Side-chain changes in a minibinder against a Candida SUI1 domain-containing protein

The starting design was an 83-residue minibinder that lay with its first and third helices against the target, a SUI1 domain-containing protein from Candida. All structures and binding effects were computed in silico, not measured.

Target sequence: MSTIQNLNAFDPFADTGDSEAQPTNYIHIRIQQRNGRKTLTTVQGVPNEYDLKKILKVLKKDFACNGNIVKDDDLGEVIQLQGDQRTKVSEFLTTQLQLPKKNIKIHGF

Starting design: DERREMLRMADDLEDQLDDFTYRIHRGKFRDKREVRDYARRLYRMFDDFVRRYGGRISEEDMRDLYFDYNSFENDWDDFEEDN

Co-folded model of the target and the binder:
């Protein structure tokens, strides 16, 4: 079994996230309860090439809902939207951002 | 009682923050002055609530209220930049 080697002078294990990583990281769309009867939709894993502040602004306008971006030490920035916006977010990502449906994971159905 | 009053005021503030969000994104304000007057009132209401109850409300309830308030602040900042 061949070992994948990095040509860089860096720690080889720190650079193991090369192009051979398939399946790729998914965009995860989840729902969670807020205090009381309110729910939140979270969107995790949107590729770094996208401007999350612009995306949030459009989502809040299109869905007429509250929303924030929170930073997670492990996962980076996560979009939070008031309510169950899972279907609407999935449609936005595929139709407006042209992201492949195969890369989007909707949880809680 | 005082706790019941606090929770009622928090619910009312949350409802008005949600109403602002709905109206600003659906174009349900008459004019820009109405938007500014509503936002000013929401800032005052939130400030008054925090001054009176900030040390008494649970962390979970306060975090929940802050979610709506932070979203409102960003909507207001966006409105000011665009108008």

At the centre of the interface, binder Phe67 rested among target residues including Leu40, Asn68 and Gln80, while binder Thr21 and Ser71 met the target's Cys65 to Asn68 stretch. Acidic binder side chains formed salt bridges with target Arg34 and Lys38 on one flank and Lys57 and Lys60 on the other. Binder His25 and Arg26 lay near target Lys61 and Ala64. Each step was made on the best design so far, termed the template.

1. The Asp18Glu/Asp68Tyr variant was predicted to be an improved binder and became the template. Both aspartates had hydrogen-bonded to target Asn66, with binder Asp18 also salt-bridged to target Lys38 and binder Asp68 to target Arg34. The longer Glu18 instead hydrogen-bonded to target Gln82, and the Tyr68 ring lay against target Asn66 and Gln82. Binder Asp15 gained a salt bridge to target Lys38, while binder Glu14 lost one to target Arg34. Fuller coverage of these uncharged amides may have outweighed the lost ion pairs, although neither change could be credited alone.

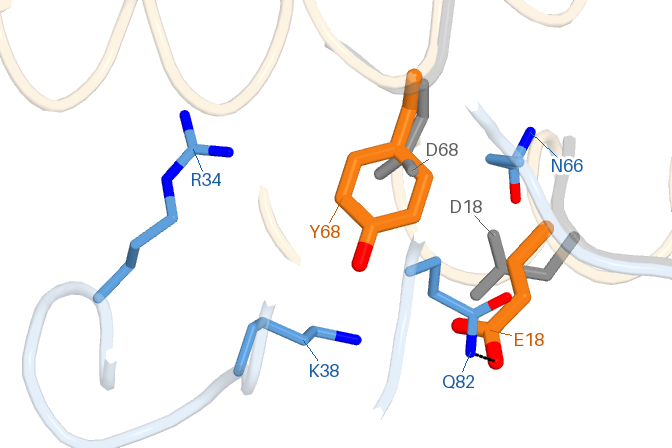
Asp18Glu/Asp68Tyr, with old side chains in gray, new ones in orange, and target Arg34, Lys38, Asn66 and Gln82 in blue. Only one of the repeated predictions is pictured each time, with dashes for its possible hydrogen bonds; the description keeps to bonds found in a majority of the models.

2. Modelling placed Tyr22Arg/His25Phe below the template. Binder Phe25 kept the histidine's contacts with target Lys60, Lys61 and Ala64, but binder Arg22 only grazed the alanine on which the tyrosine had rested. Binder Arg26 also lost its hydrogen bonds to the target backbone. Replacing a ring with a positive charge near target lysines was a plausible cause, but the two changes were not separated.

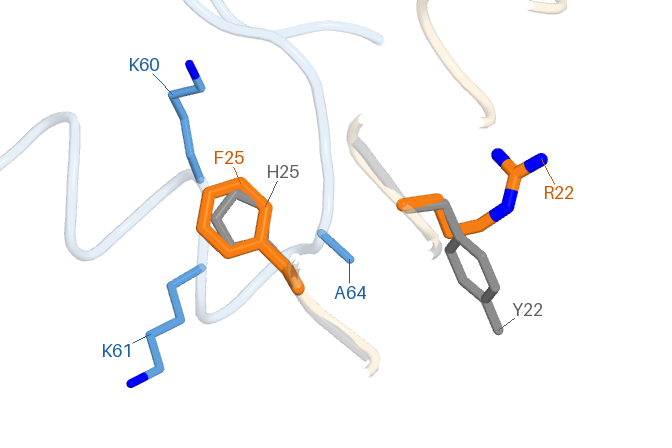
Tyr22Arg/His25Phe beside target Lys60, Lys61 and Ala64.

3. The Asp11Trp/Arg26Trp changes severely compromised predicted affinity. Binder Trp11 lay against target Arg37, where the aspartate had formed a salt bridge. Binder Arg26 had hydrogen-bonded to the backbone of target Lys61 and Asp62, whereas tryptophan, with its single side-chain donor, retained only the first bond. Binder Tyr22 and His25 also lost contact with target Ala64. Added bulk apparently did not make up for the polar interactions removed.

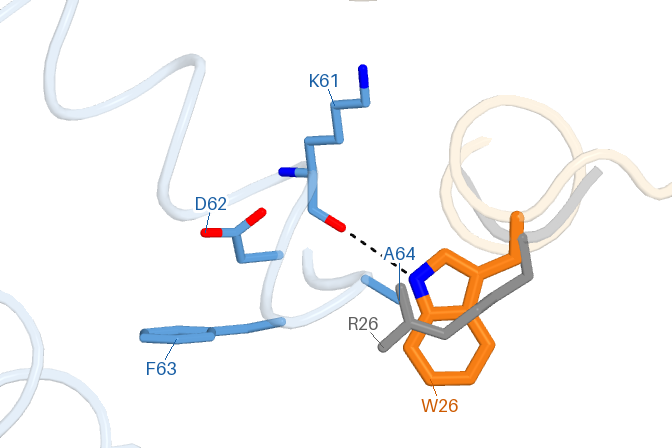
Arg26Trp beside target Lys61, Asp62, Phe63 and Ala64.

4. Applied to the template, Glu14Asp was predicted to be detrimental to binding. Both the glutamate and the shorter aspartate made only marginal contact with target Lys38. A salt bridge between binder Asp78 and target Lys57 disappeared on the opposite flank, but the local contacts did not explain the result.

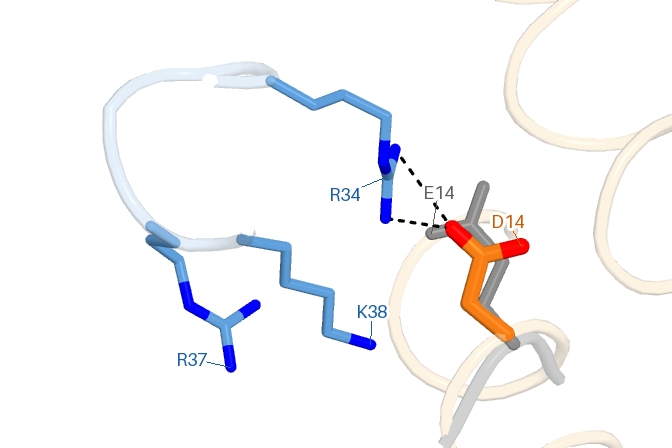
Glu14Asp with target Arg34, Arg37 and Lys38.

5. With Asn74Tyr, the binder was expected to engage the target less readily. The asparagine had only brushed target Lys60 and Asn68, while the tyrosine settled against target Leu56 and Asn68. However, binder Phe67 and Ser71 lost their backbone hydrogen bonds to target Asn68, and binder Asp78 lost its salt bridge. The large ring may have gained its contacts by disturbing the seating of helix 3.

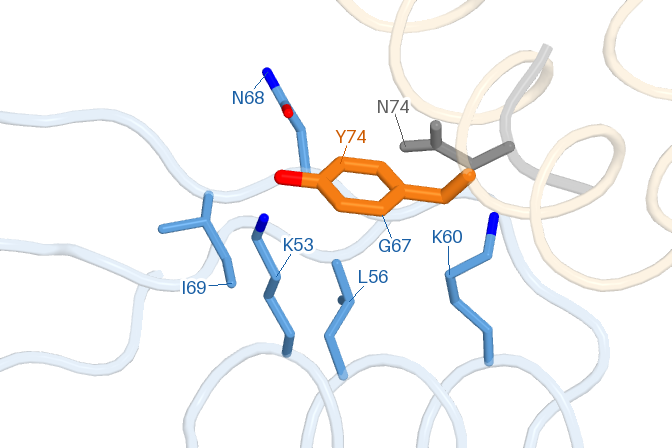
Asn74Tyr among target residues including Leu56, Lys60 and Asn68.

6. Leu7Val/Arg26Tyr greatly weakened computed binding. Binder position 7 had no persistent target contact with either side chain. Binder Tyr26 still touched target Ala64 but made neither of the arginine's bonds to the target backbone, and the backbone bonds from helix 3 to target Asn68 were also lost. Removal of the arginine was the likelier cause, though an effect of Val7 on the binder's fold was not excluded.

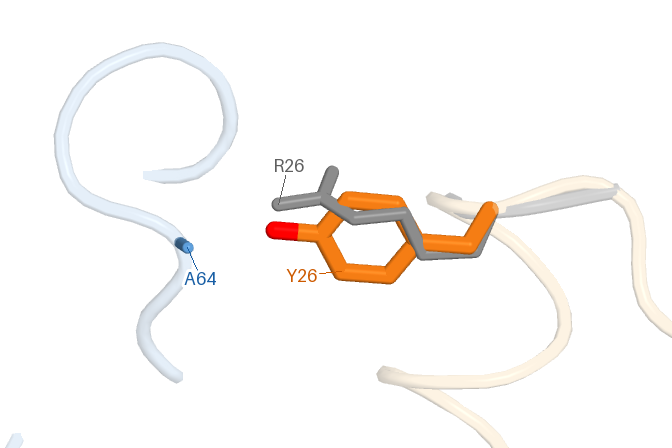
Arg26Tyr beside target Ala64, with the old binder laid onto the new pose.

7. The Ser71Val variant was predicted to be a severely impaired binder. The serine had fitted closely against the target, hydrogen-bonding to its Lys60, Asn66 and Gly67 backbone. The variant could not be placed reliably, so its contacts were unknown. Valine is branched and lacks a hydroxyl, which probably made it a poor match for this tight polar site.

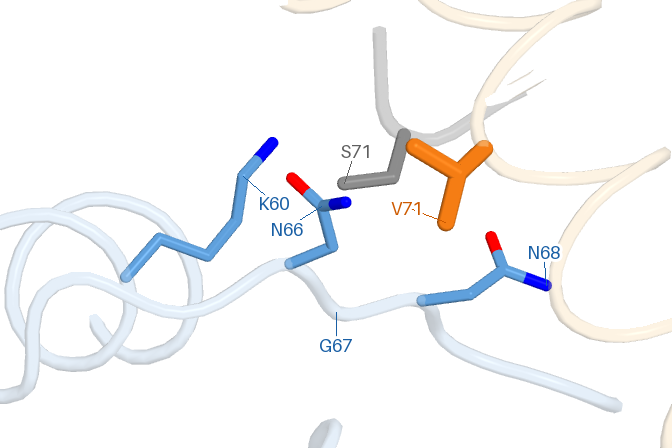
Ser71Val with target Lys60, Asn66, Gly67 and Asn68.

8. Computed against the target, Tyr68Lys fell below the template. The lysine preserved contact with target Asn66 but not Gln82, and binder Asp15 and Asp78 lost their salt bridges. A flexible cation presumably covered this surface less well than the ring, and may have been repelled by nearby target Lys38.

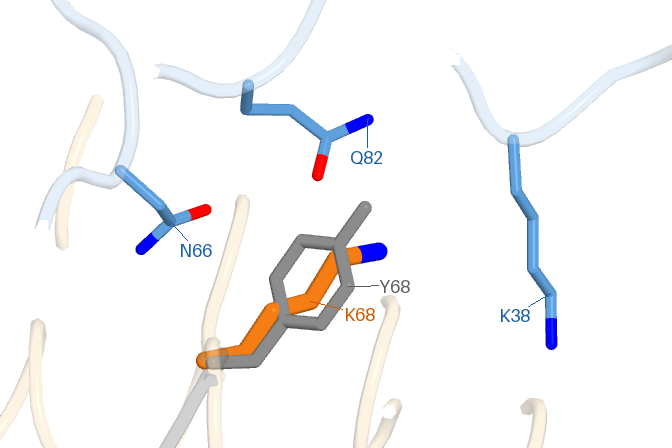
Tyr68Lys with target Lys38, Asn66 and Gln82.

9. The Asp75Asn change sharply reduced predicted affinity. The salt bridge to target Lys60 became a hydrogen bond, and binder Ser71 lost its hydrogen bonds to target Lys60 and Asn68. Because asparagine is nearly the same size as aspartate, the result pointed to the negative charge, which may also have held the lysine in position for the serine.

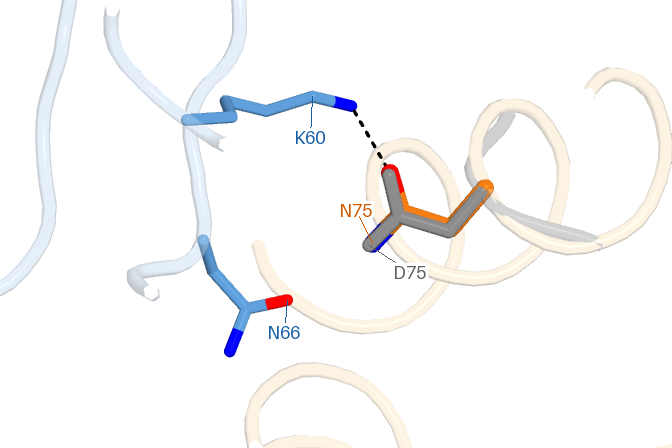
Asp75Asn with target Lys60 and Asn66.

10. Introduced together, Asp64Asn/Phe67Gln were predicted to be highly detrimental. Binder Asn64 stayed against target Arg34 without the aspartate's salt bridge. Binder Gln67 kept the backbone bond to target Asn68 and hydrogen-bonded to target Gln80, but gave up the ring's broad packing across target Leu40, Asn66 to Asn68, and Gln80 to Gln82. Binder Glu18 also parted from target Gln82, and new contacts earlier in helix 1 did not compensate. Lost packing, lost charge or both could have been responsible.

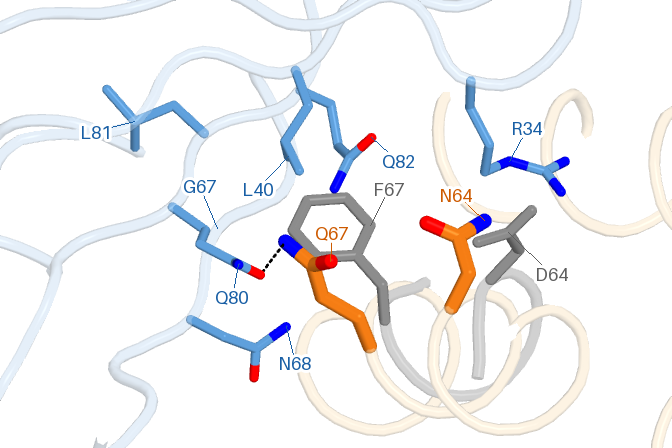
Asp64Asn/Phe67Gln among target residues including Arg34, Leu40, Asn68 and Gln80.

11. Carrying Glu14Asp/Arg26Leu, the design was expected to bind much less readily. Binder position 14 remained at the fringe of target Lys38. Leucine, whose side chain cannot donate hydrogen bonds, kept none of the arginine's target contacts, and binder His25 lost contact with target Ala64. The decline exceeded that for Glu14Asp alone in step 4, implicating the loss of binder Arg26.

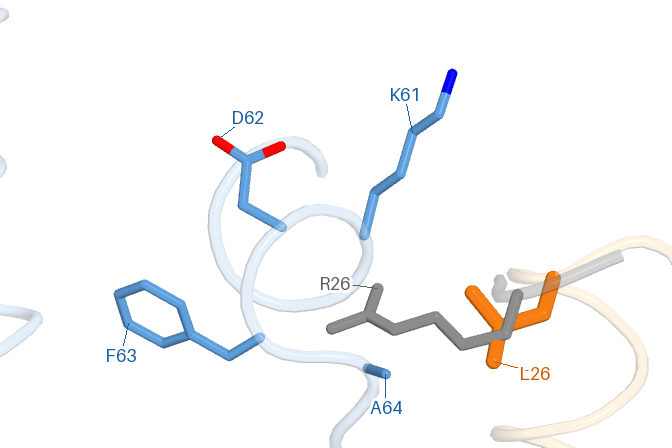
Arg26Leu with target Lys61, Asp62, Phe63 and Ala64.

12. Glu18Asn/Asp64Glu weakened modelled binding by a wide margin. The shorter binder Asn18 hydrogen-bonded to target Asn66 in place of Gln82. Binder Glu64, although still acidic, lost the salt bridge to target Arg34 and only skimmed that residue and target Lys38. Side-chain reach may have mattered at both positions, but their shares were unresolved.

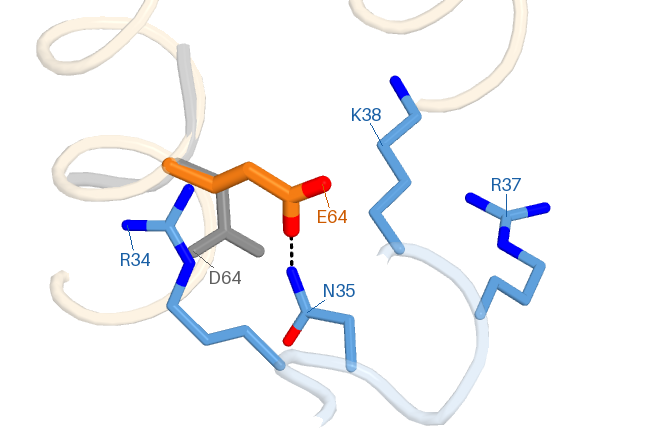
Asp64Glu with target Arg34, Asn35, Arg37 and Lys38.

13. The prediction for Phe72Asn/Asp75Ser was an impaired binder. Binder position 72 scarcely met target Asn66 before or after, while binder Ser75 replaced the salt bridge to target Lys60 with a hydrogen bond. Helix 1 lost packing against target Ala64 and Cys65. Binder Asn74 gained hydrogen bonds to target Lys60, Gly67 and Asn68, which may explain why the decline was smaller than when the same charge was removed in step 9.

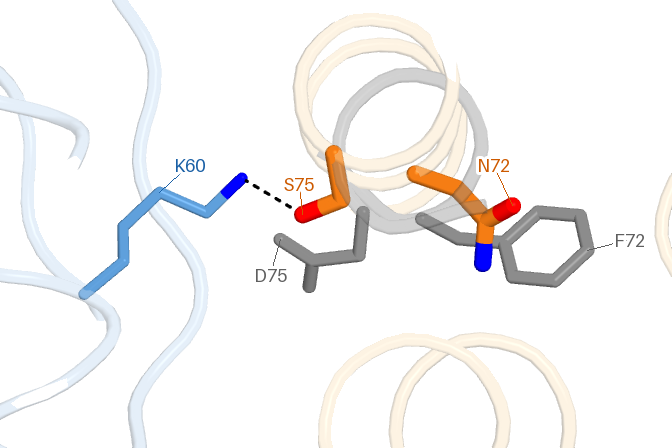
Phe72Asn/Asp75Ser with target Lys60.

14. Modelling put Glu18Leu/Asp61Leu far below the template. No dependable binding arrangement emerged, so new contacts could not be assigned. In the template, binder Glu18 had hydrogen-bonded to target Gln82, whereas binder Asp61 had no lasting target contact. A nonpolar side chain at the polar site around position 18 was a plausible cause, although Leu61 could have contributed.

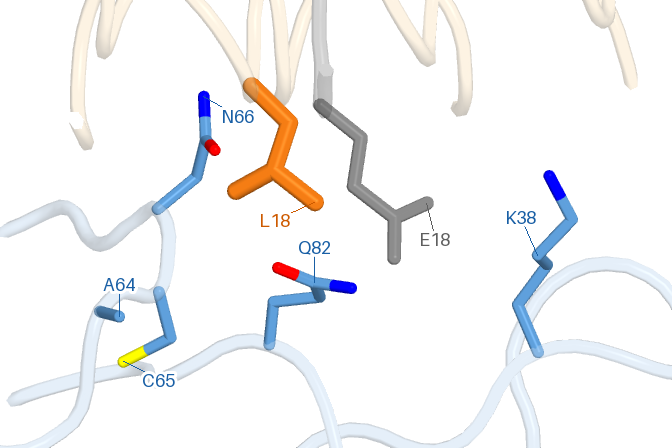
Glu18Leu among target residues including Lys38, Asn66 and Gln82.

15. The Arg26His change compromised predicted affinity. Histidine touched target Lys61 and bonded to its backbone, but lacked the arginine's contacts with target Asp62 and Ala64. Binder Asp15, Thr21 and His25 also lost contacts. This single change supported the inference that arginine's length and multiple donors, which suit exposed backbone carbonyls, helped to anchor helix 1.

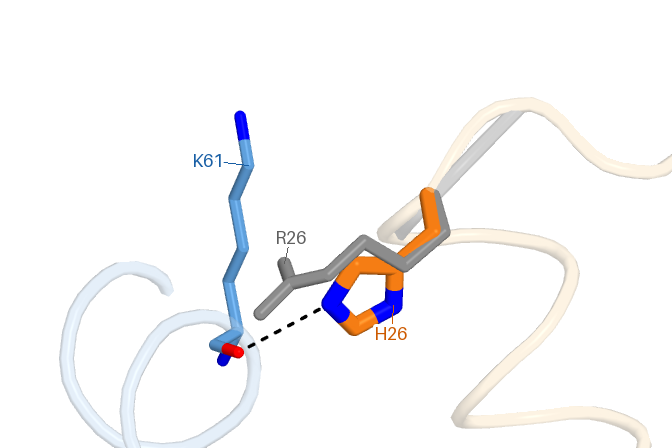
Arg26His beside target Lys61, with the old binder laid onto the new pose.

16. Applied to the template, Phe20Trp was predicted to benefit binding and was carried forward. Neither ring made sustained contact with the target, but binder Asn70 gained a hydrogen bond to target Asn68. The larger ring may have adjusted how the binder's helices sat together, although direct contacts offered no explanation.

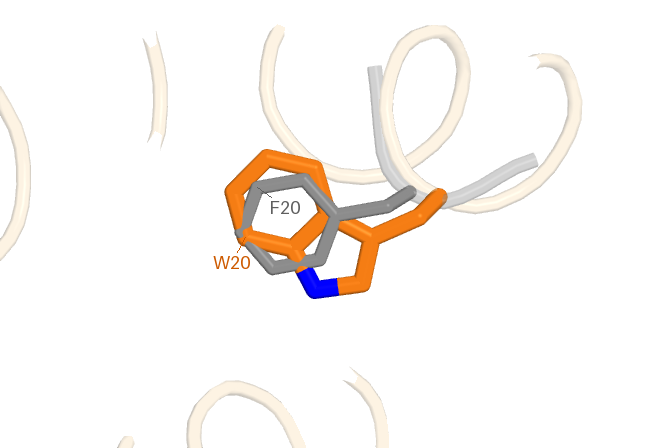
Phe20Trp, with no target residue close enough to be drawn.

17. With His25Tyr, the design was expected to bind about as before, and the template kept its histidine. Both rings lay against target Lys60, Lys61 and Ala64, as phenylalanine had in step 2. The site seemed to accept more than one flat ring, suggesting that the earlier decline owed more to Tyr22Arg.

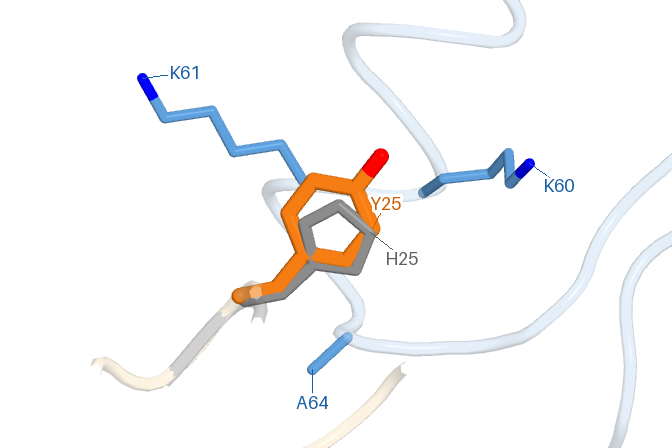
His25Tyr beside target Lys60, Lys61 and Ala64.

18. Glu14Lys/Asp15His greatly weakened predicted binding. In the current template, binder Glu14 formed a salt bridge with target Lys38, and binder Asp15 with target Arg37 and Lys38. Neither replacement maintained contact with the target, and binder Thr21, His25 and Arg26 lost interactions further along the helix. Removing the acids and adding a cation probably ended the attraction to this basic loop.

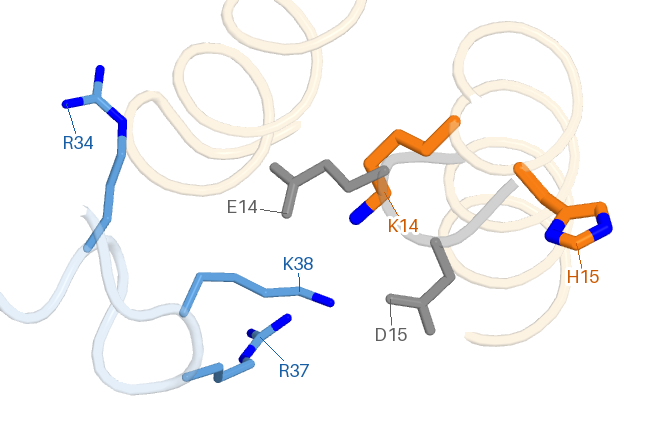
Glu14Lys/Asp15His with target Arg34, Arg37 and Lys38.

The best design overall was Asp18Glu/Phe20Trp/Asp68Tyr, combining steps 1 and 16. It was predicted to bind far better than the starting design, and its interface was modelled with confidence.

Final design: DERREMLRMADDLEDQLEDWTYRIHRGKFRDKREVRDYARRLYRMFDDFVRRYGGRISEEDMRDLYFYYNSFENDWDDFEEDN

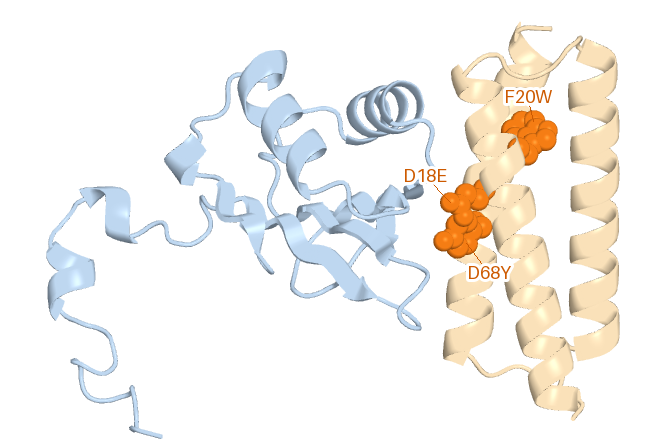
The final complex, with the target in pale blue, the binder in pale orange and side chains that differ from the start as orange spheres.

Taken together, the predictions favored a binder that covered the target's uncharged centre and met its basic flanks with acids. In the centre, this meant aromatic rings at binder positions 67 and 68, a small hydroxyl side chain at 71, and a glutamate at 18 long enough to reach target Gln82. On the flanks, it meant binder Asp75 against target Lys60, binder Asp64 against target Arg34, and binder Glu14 and Asp15 facing target Arg37 and Lys38. Arginine was preferred at binder position 26 for bonding to the target backbone, and tryptophan at 20 outside the interface, while 25 accepted histidine or tyrosine. The evidence for positions 15, 18, 64 and 67 came only from paired changes and was less certain. The predictions disfavored neutralizing the interface acids, adding cations near the target's basic residues, and placing a branched nonpolar side chain at binder position 71 or a bulky ring at 74.